Mutating a minibinder against an anti-sigma factor antagonist

The starting design is a 72-residue minibinder that lays its N-terminal loop and two helices against a mostly helical face of its target, an anti-sigma factor antagonist from Actinomycetes. All structures and binding outcomes here are computed, not measured.

Target sequence: MTHTDGAARPDRLSITTDTVDDVRVVAARGEIDYSNRDRFAQALLPPGTTAPPRTVLDLTGVTFMDSTGLNALIAAHLAATRTEGWLRLVCPQGPVLRVIQLVGVDAAVGCHPTLHHALRA

Starting design: PYQVPDFDPDSPQSILIFGREEVEPVMRKLFPNASEAEIRRRVRAFKRRIVRYVREELGDEEIVAEMEPLIN

Here is the predicted structure of the unmutated complex.
């Protein structure tokens, strides 16, 4: 009860970052919306500026994504492409996958069924 | 610059607004190396996906009728 009752809103987004064979793996879980969009976008930014960024964004744990999250993803894809890197997805489920397919993001970014497939594409 | 607007994939009205937006800049961000002809094809394909989605997943023929003239 000392410091955390209602002062900070419960964060519905958890992000972890790891590296596998020079590929940055960003795994998101929960909901991506305006309240946490900057944290999500920042997690997609590659460290350093000299190597082509290679990022897998694992969306399998994401249960909701609004347009702010989608636009952050698209911006990260464009930035990676311009610097001869890439962004690949491990597919979300349900409504998030529907949005990605409606916009056509899956045709541009690559949507893979597993982390293993995304790493080997 | 144009961005994908807020939308609710379970709302036909939200999808109609989304499908009427000028999505060409979004397609250029997704396919930055695509030719002009490819960008036009992808914009039309997007509009067809929207119509199919509203008809098949949402079952709203009134929205479909509003969307179909926008394909071309």

The binder's loop runs past target residues Ser67, Asn71 and Val99. Its first helix reaches Ile74, Leu78 and Val103, and its second lies against Gln101, Leu102 and Val103. Each round makes one mutation in the parent, the best design so far.

Round 1. Met27, in the binder's first helix, only grazes target Val103. Is the Met27Ala variant predicted to be a stronger binder?

Prediction: No, far weaker, and it cannot be placed reliably on the target. So light a contact hardly explains this; methionine may support the binder's own fold.

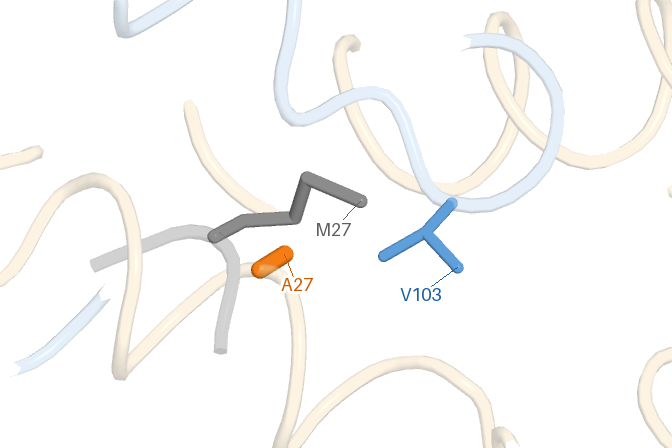
Met27Ala near target Val103, with the old side chain gray, the new one orange and the target blue. Throughout, dashed lines are the polar contacts of just the one model drawn; some don't hold up in repeat predictions, and the text doesn't count them.

Round 2. Phe31, in the loop after the binder's first helix, rests on target Ala107 and Ala108. Is Phe31Asp expected to strengthen or weaken binding?

Prediction: Weaken it. The binder sits differently, and Asp31 finds no lasting partner. A carboxylate is probably a poor cover for two nonpolar alanines.

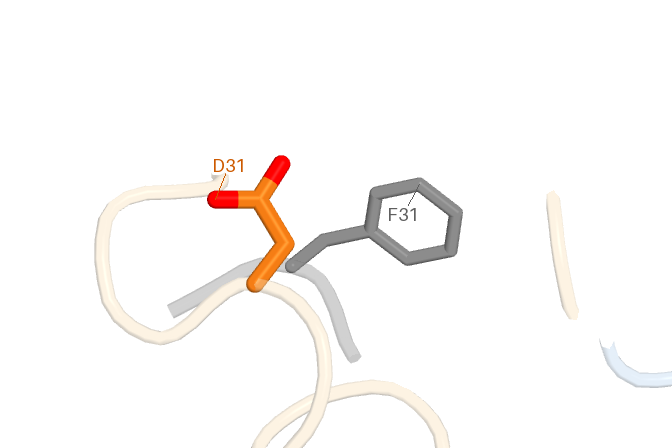
Phe31Asp, with the parent overlaid on the variant's pose and no target residue near enough to draw.

Round 3. Arg49, in the binder's second helix, hydrogen-bonds to the backbone of target Gln101, Leu102 and Val103 and leans on Leu102. Is Arg49Leu a good or bad idea for predicted binding?

Prediction: Bad; binding drops sharply, and no dependable pose emerges. Arginine likely caps exposed carbonyls at the end of the target helix, which leucine's side chain cannot do.

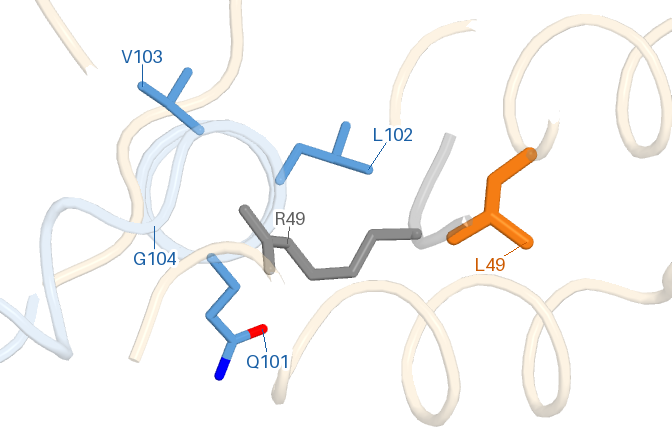
Arg49Leu overlaid on the parent's pose, beside target residues Gln101 through Gly104.

Round 4. Binder loop residue Gln3 lies against target Asn71. Is the Gln3Ser variant modelled as a stronger binder?

Prediction: No, it binds about as well, so the parent stays. Ser3 only brushes Asn71, suggesting that this packing contributes little.

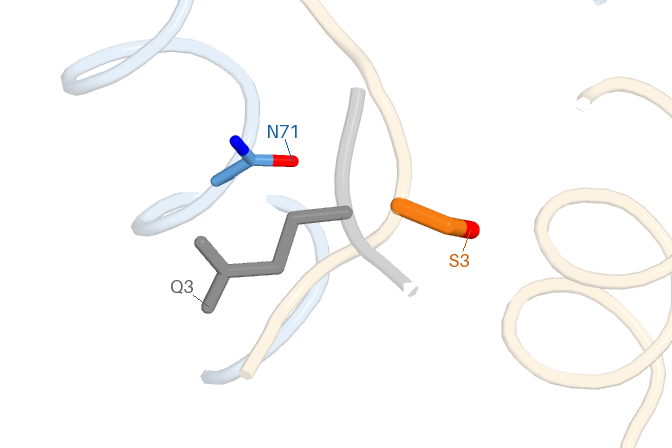
Gln3Ser beside target Asn71.

Round 5. Next along the binder loop, Val4 touches target Leu70 and Asn71, with a backbone hydrogen bond to Asn71. Is Val4Ile predicted to strengthen or weaken binding?

Prediction: Strengthen it, and this variant becomes the parent. Ile4 keeps the hydrogen bond and now meets target Ile74 and Val103, so its extra carbon plausibly reaches more nonpolar surface. Contacts shift elsewhere too, including a new salt bridge from binder Arg49 to target Asp106.

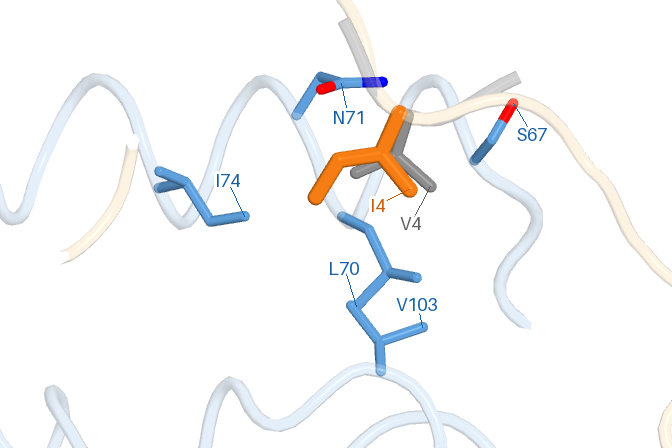
Val4Ile among target Ser67, Leu70, Asn71, Ile74 and Val103.

Round 6. Binder loop residue Phe7 now sits on target Leu102 and Val103. For modelled binding, is Phe7Leu a good or bad idea?

Prediction: Good; affinity rises, and the mutation is carried forward. Leu7 holds only Leu102, while binder Pro9 gains target Pro95 and Arg98, and the Arg49 salt bridge lapses. The smaller side chain may let the loop settle more comfortably.

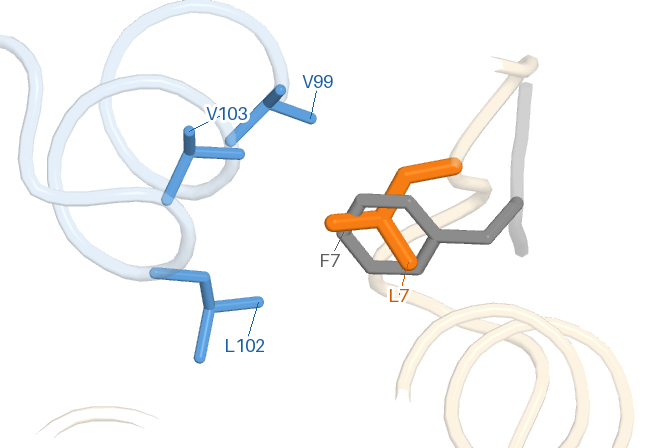
Phe7Leu beside target Val99, Leu102 and Val103.

Round 7. Phe18, in the binder's first helix, makes glancing contact with target Val103. Is the Phe18Trp variant expected to bind more strongly?

Prediction: No, much more weakly. Trp18 presses on Val103, but the binder loop loses its hold on target Asn71 and Leu102. The larger ring seems to push that loop out of place.

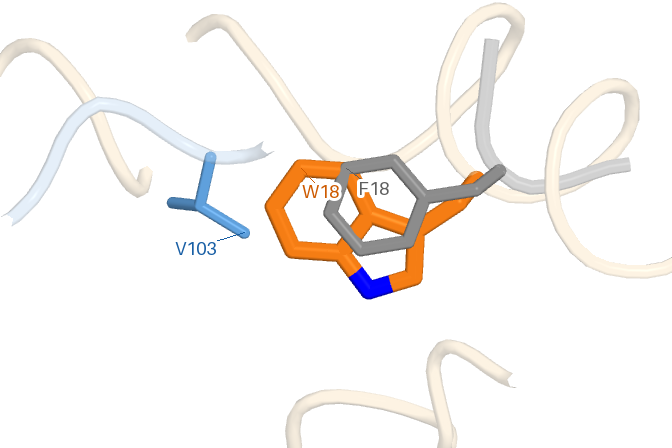
Phe18Trp beside target Val103.

Round 8. Leu30, in the binder's first helix, nestles among target Ile74, Val105 and Ala108, and its backbone hydrogen-bonds to His77. Is Leu30Lys predicted to strengthen or weaken binding?

Prediction: Weaken it greatly, leaving the binder's placement uncertain. The likely cost is burying a charge in a hydrophobic pocket.

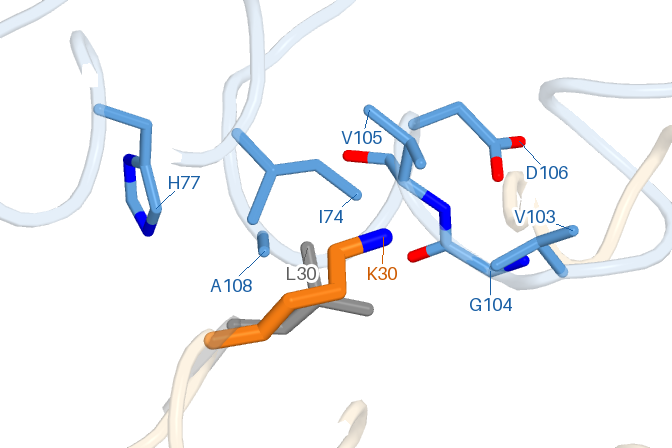
Leu30Lys overlaid on the parent's pose, with target residues including Ile74, His77, Val105 and Ala108.

Round 9. Binder loop residue Pro9 contacts target Pro95, Arg98 and Val99. Is Pro9Phe a good or bad idea for computed affinity?

Prediction: Bad; affinity falls. Phe9 lies on Val99 and Leu102, while binder Leu7 loses Leu102 and binder Asp10 loses its salt bridge to Arg98. The ring may compete with Leu7 for the same surface.

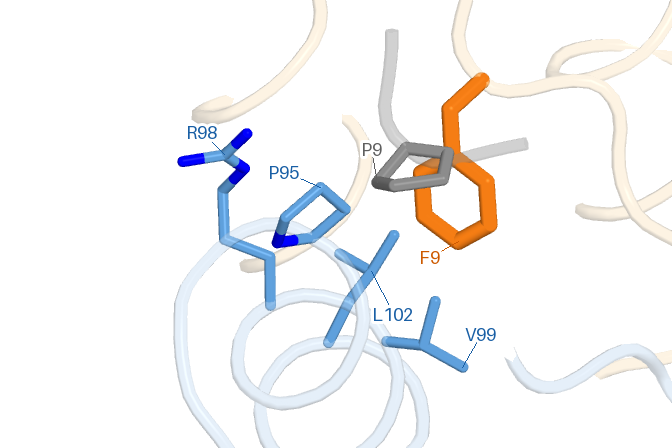
Pro9Phe near target Pro95, Arg98, Val99 and Leu102.

Round 10. Lys29, in the binder's first helix, lies across target Ile74 and Leu78. Is the Lys29Phe variant predicted to be a stronger binder?

Prediction: No, far weaker, with no trustworthy pose. The contacts do not explain this, since both partners are nonpolar. Perhaps a flexible chain fits where a rigid ring cannot.

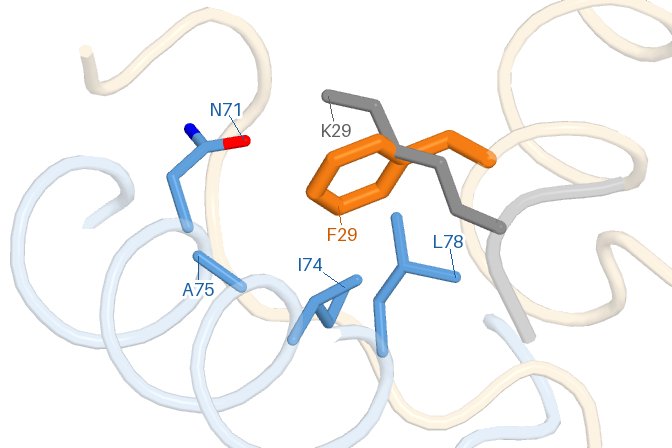
Lys29Phe overlaid on the parent's pose, near target Asn71, Ile74, Ala75 and Leu78.

Round 11. Phe46, in the binder's second helix, covers target Leu102 and Val103. Is Phe46Gln expected to strengthen or weaken binding?

Prediction: Strengthen it, giving a new parent. Gln46 hydrogen-bonds to the backbone of target Gln101 and Leu102 and touches Gly104. Binder Ile4 and Val26 gain Val103, and Met27 gains Gly104, although the loop lets go of target Arg98. The amide probably satisfies carbonyls at the helix end that phenylalanine could only cover.

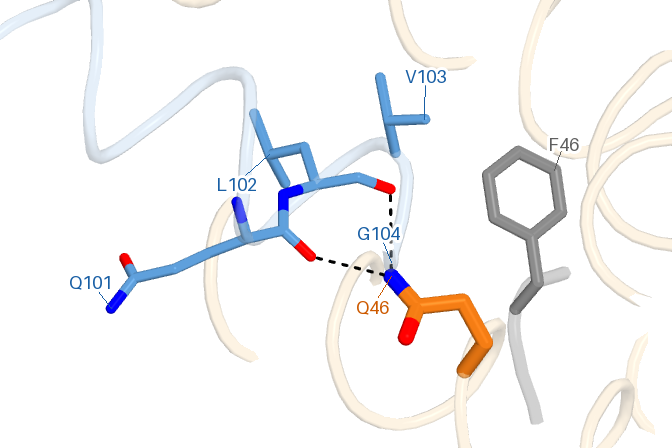
Phe46Gln beside target Gln101, Leu102, Val103 and Gly104.

Round 12. Ile50, a turn further along the binder helix, touches target Leu102. Is Ile50Leu a good or bad idea for predicted binding?

Prediction: Neither, really; binding holds steady, and Ile50 stays. Leu50 meets the same residue, so either branching pattern appears to serve.

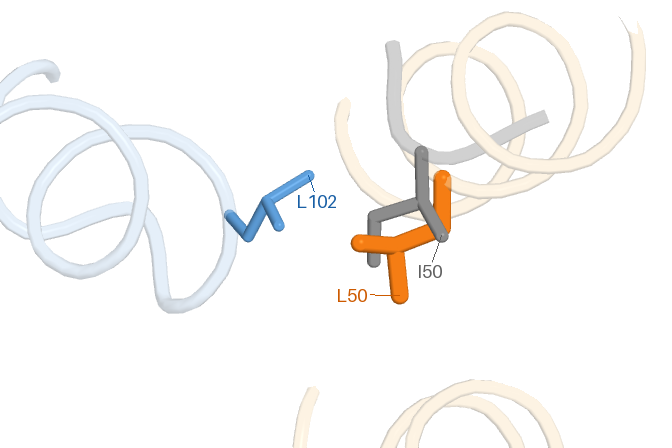
Ile50Leu beside target Leu102.

Round 13. In the current parent, Pro9 touches only target Val99. Is the Pro9Thr variant modelled as a stronger binder?

Prediction: No, it binds about as well and is not kept. Thr9 reaches target Arg98, Val99 and Leu102, while binder Ile50 loses Leu102. Modest size may matter more here than proline's ring.

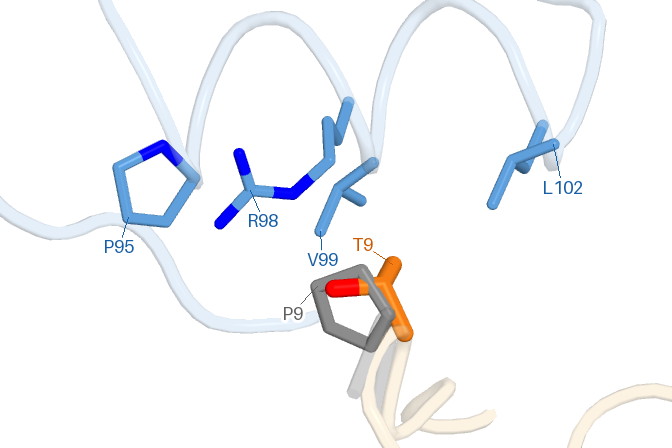
Pro9Thr near target Pro95, Arg98, Val99 and Leu102.

Round 14. Binder Leu7 rests on target Leu102. Is Leu7Tyr predicted to strengthen or weaken binding?

Prediction: Weaken it. Tyr7 adds target Val103, but binder Pro9 and Ile50 lose their contacts, and binder Asp6 comes near the similarly charged target Asp66. As with phenylalanine, a ring here seems to seat the loop less well.

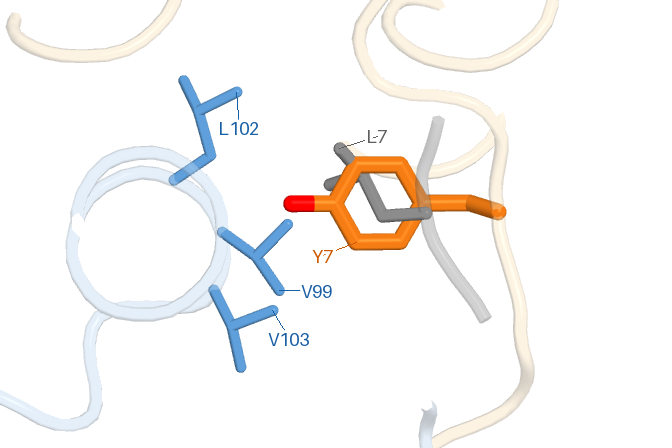
Leu7Tyr beside target Val99, Leu102 and Val103.

Round 15. Binder Phe18 now lies against target Val103. For computed affinity, is Phe18Tyr a good or bad idea?

Prediction: Neither; affinity is about level, and the parent stands. Tyr18 keeps the contact and adds a hydrogen bond to the Val103 backbone, which may only repay the cost of stripping water from the hydroxyl.

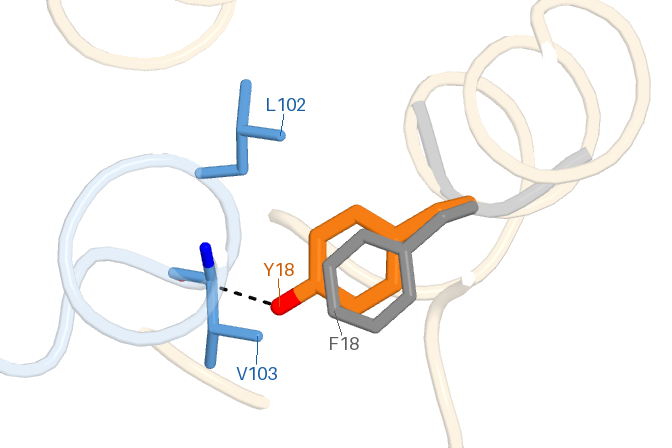
Phe18Tyr beside target Leu102 and Val103.

Round 16. Binder Gln46 hydrogen-bonds to the backbone of target Gln101 and Leu102 and touches Gly104. Is the Gln46Leu variant expected to be a stronger binder?

Prediction: No, a much weaker one. The pose changes, and Leu46 lies on Leu102 and Val103 without those bonds. Both nonpolar residues tried here trail glutamine, which points to the amide as the useful feature.

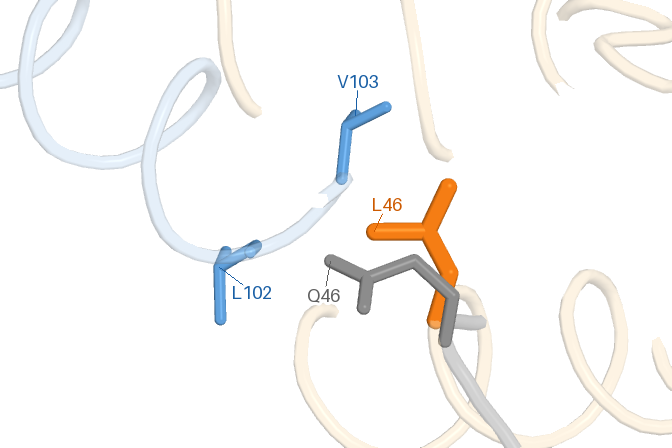
Gln46Leu near target Leu102 and Val103, with the parent overlaid on the variant's pose.

The best design combines Val4Ile, Phe7Leu and Phe46Gln. It is predicted to bind far better than the start, with a confidently modelled interface.

Final design: PYQIPDLDPDSPQSILIFGREEVEPVMRKLFPNASEAEIRRRVRAQKRRIVRYVREELGDEEIVAEMEPLIN

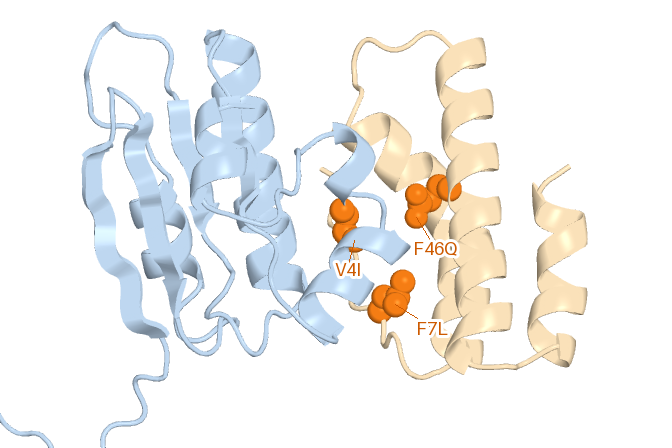
The final complex, with the target pale blue, the binder pale orange and the side chains changed from the start as orange spheres.

Against this target, the predictions favor a binder that covers the nonpolar side chains of Ile74, Leu102, Val103 and Ala108 while offering hydrogen bonds to the backbone around Gln101 and Leu102. On the binder, the polar work falls to Gln46 and Arg49, the latter pairing with target Asp106 in the final model. The packing is best served by isoleucine at 4, leucine at 7 and 30, phenylalanine at 31 and a single aromatic ring at 18, with Met27 and Lys29 retained. Positions 3, 9 and 50 tolerate the modest swaps tried.

The predictions disfavor aromatic rings at binder positions 7, 9 and 29, tryptophan at 18, alanine at 27, a charge at 30 or 31, and nonpolar replacements for the hydrogen-bond donors at 46 and 49.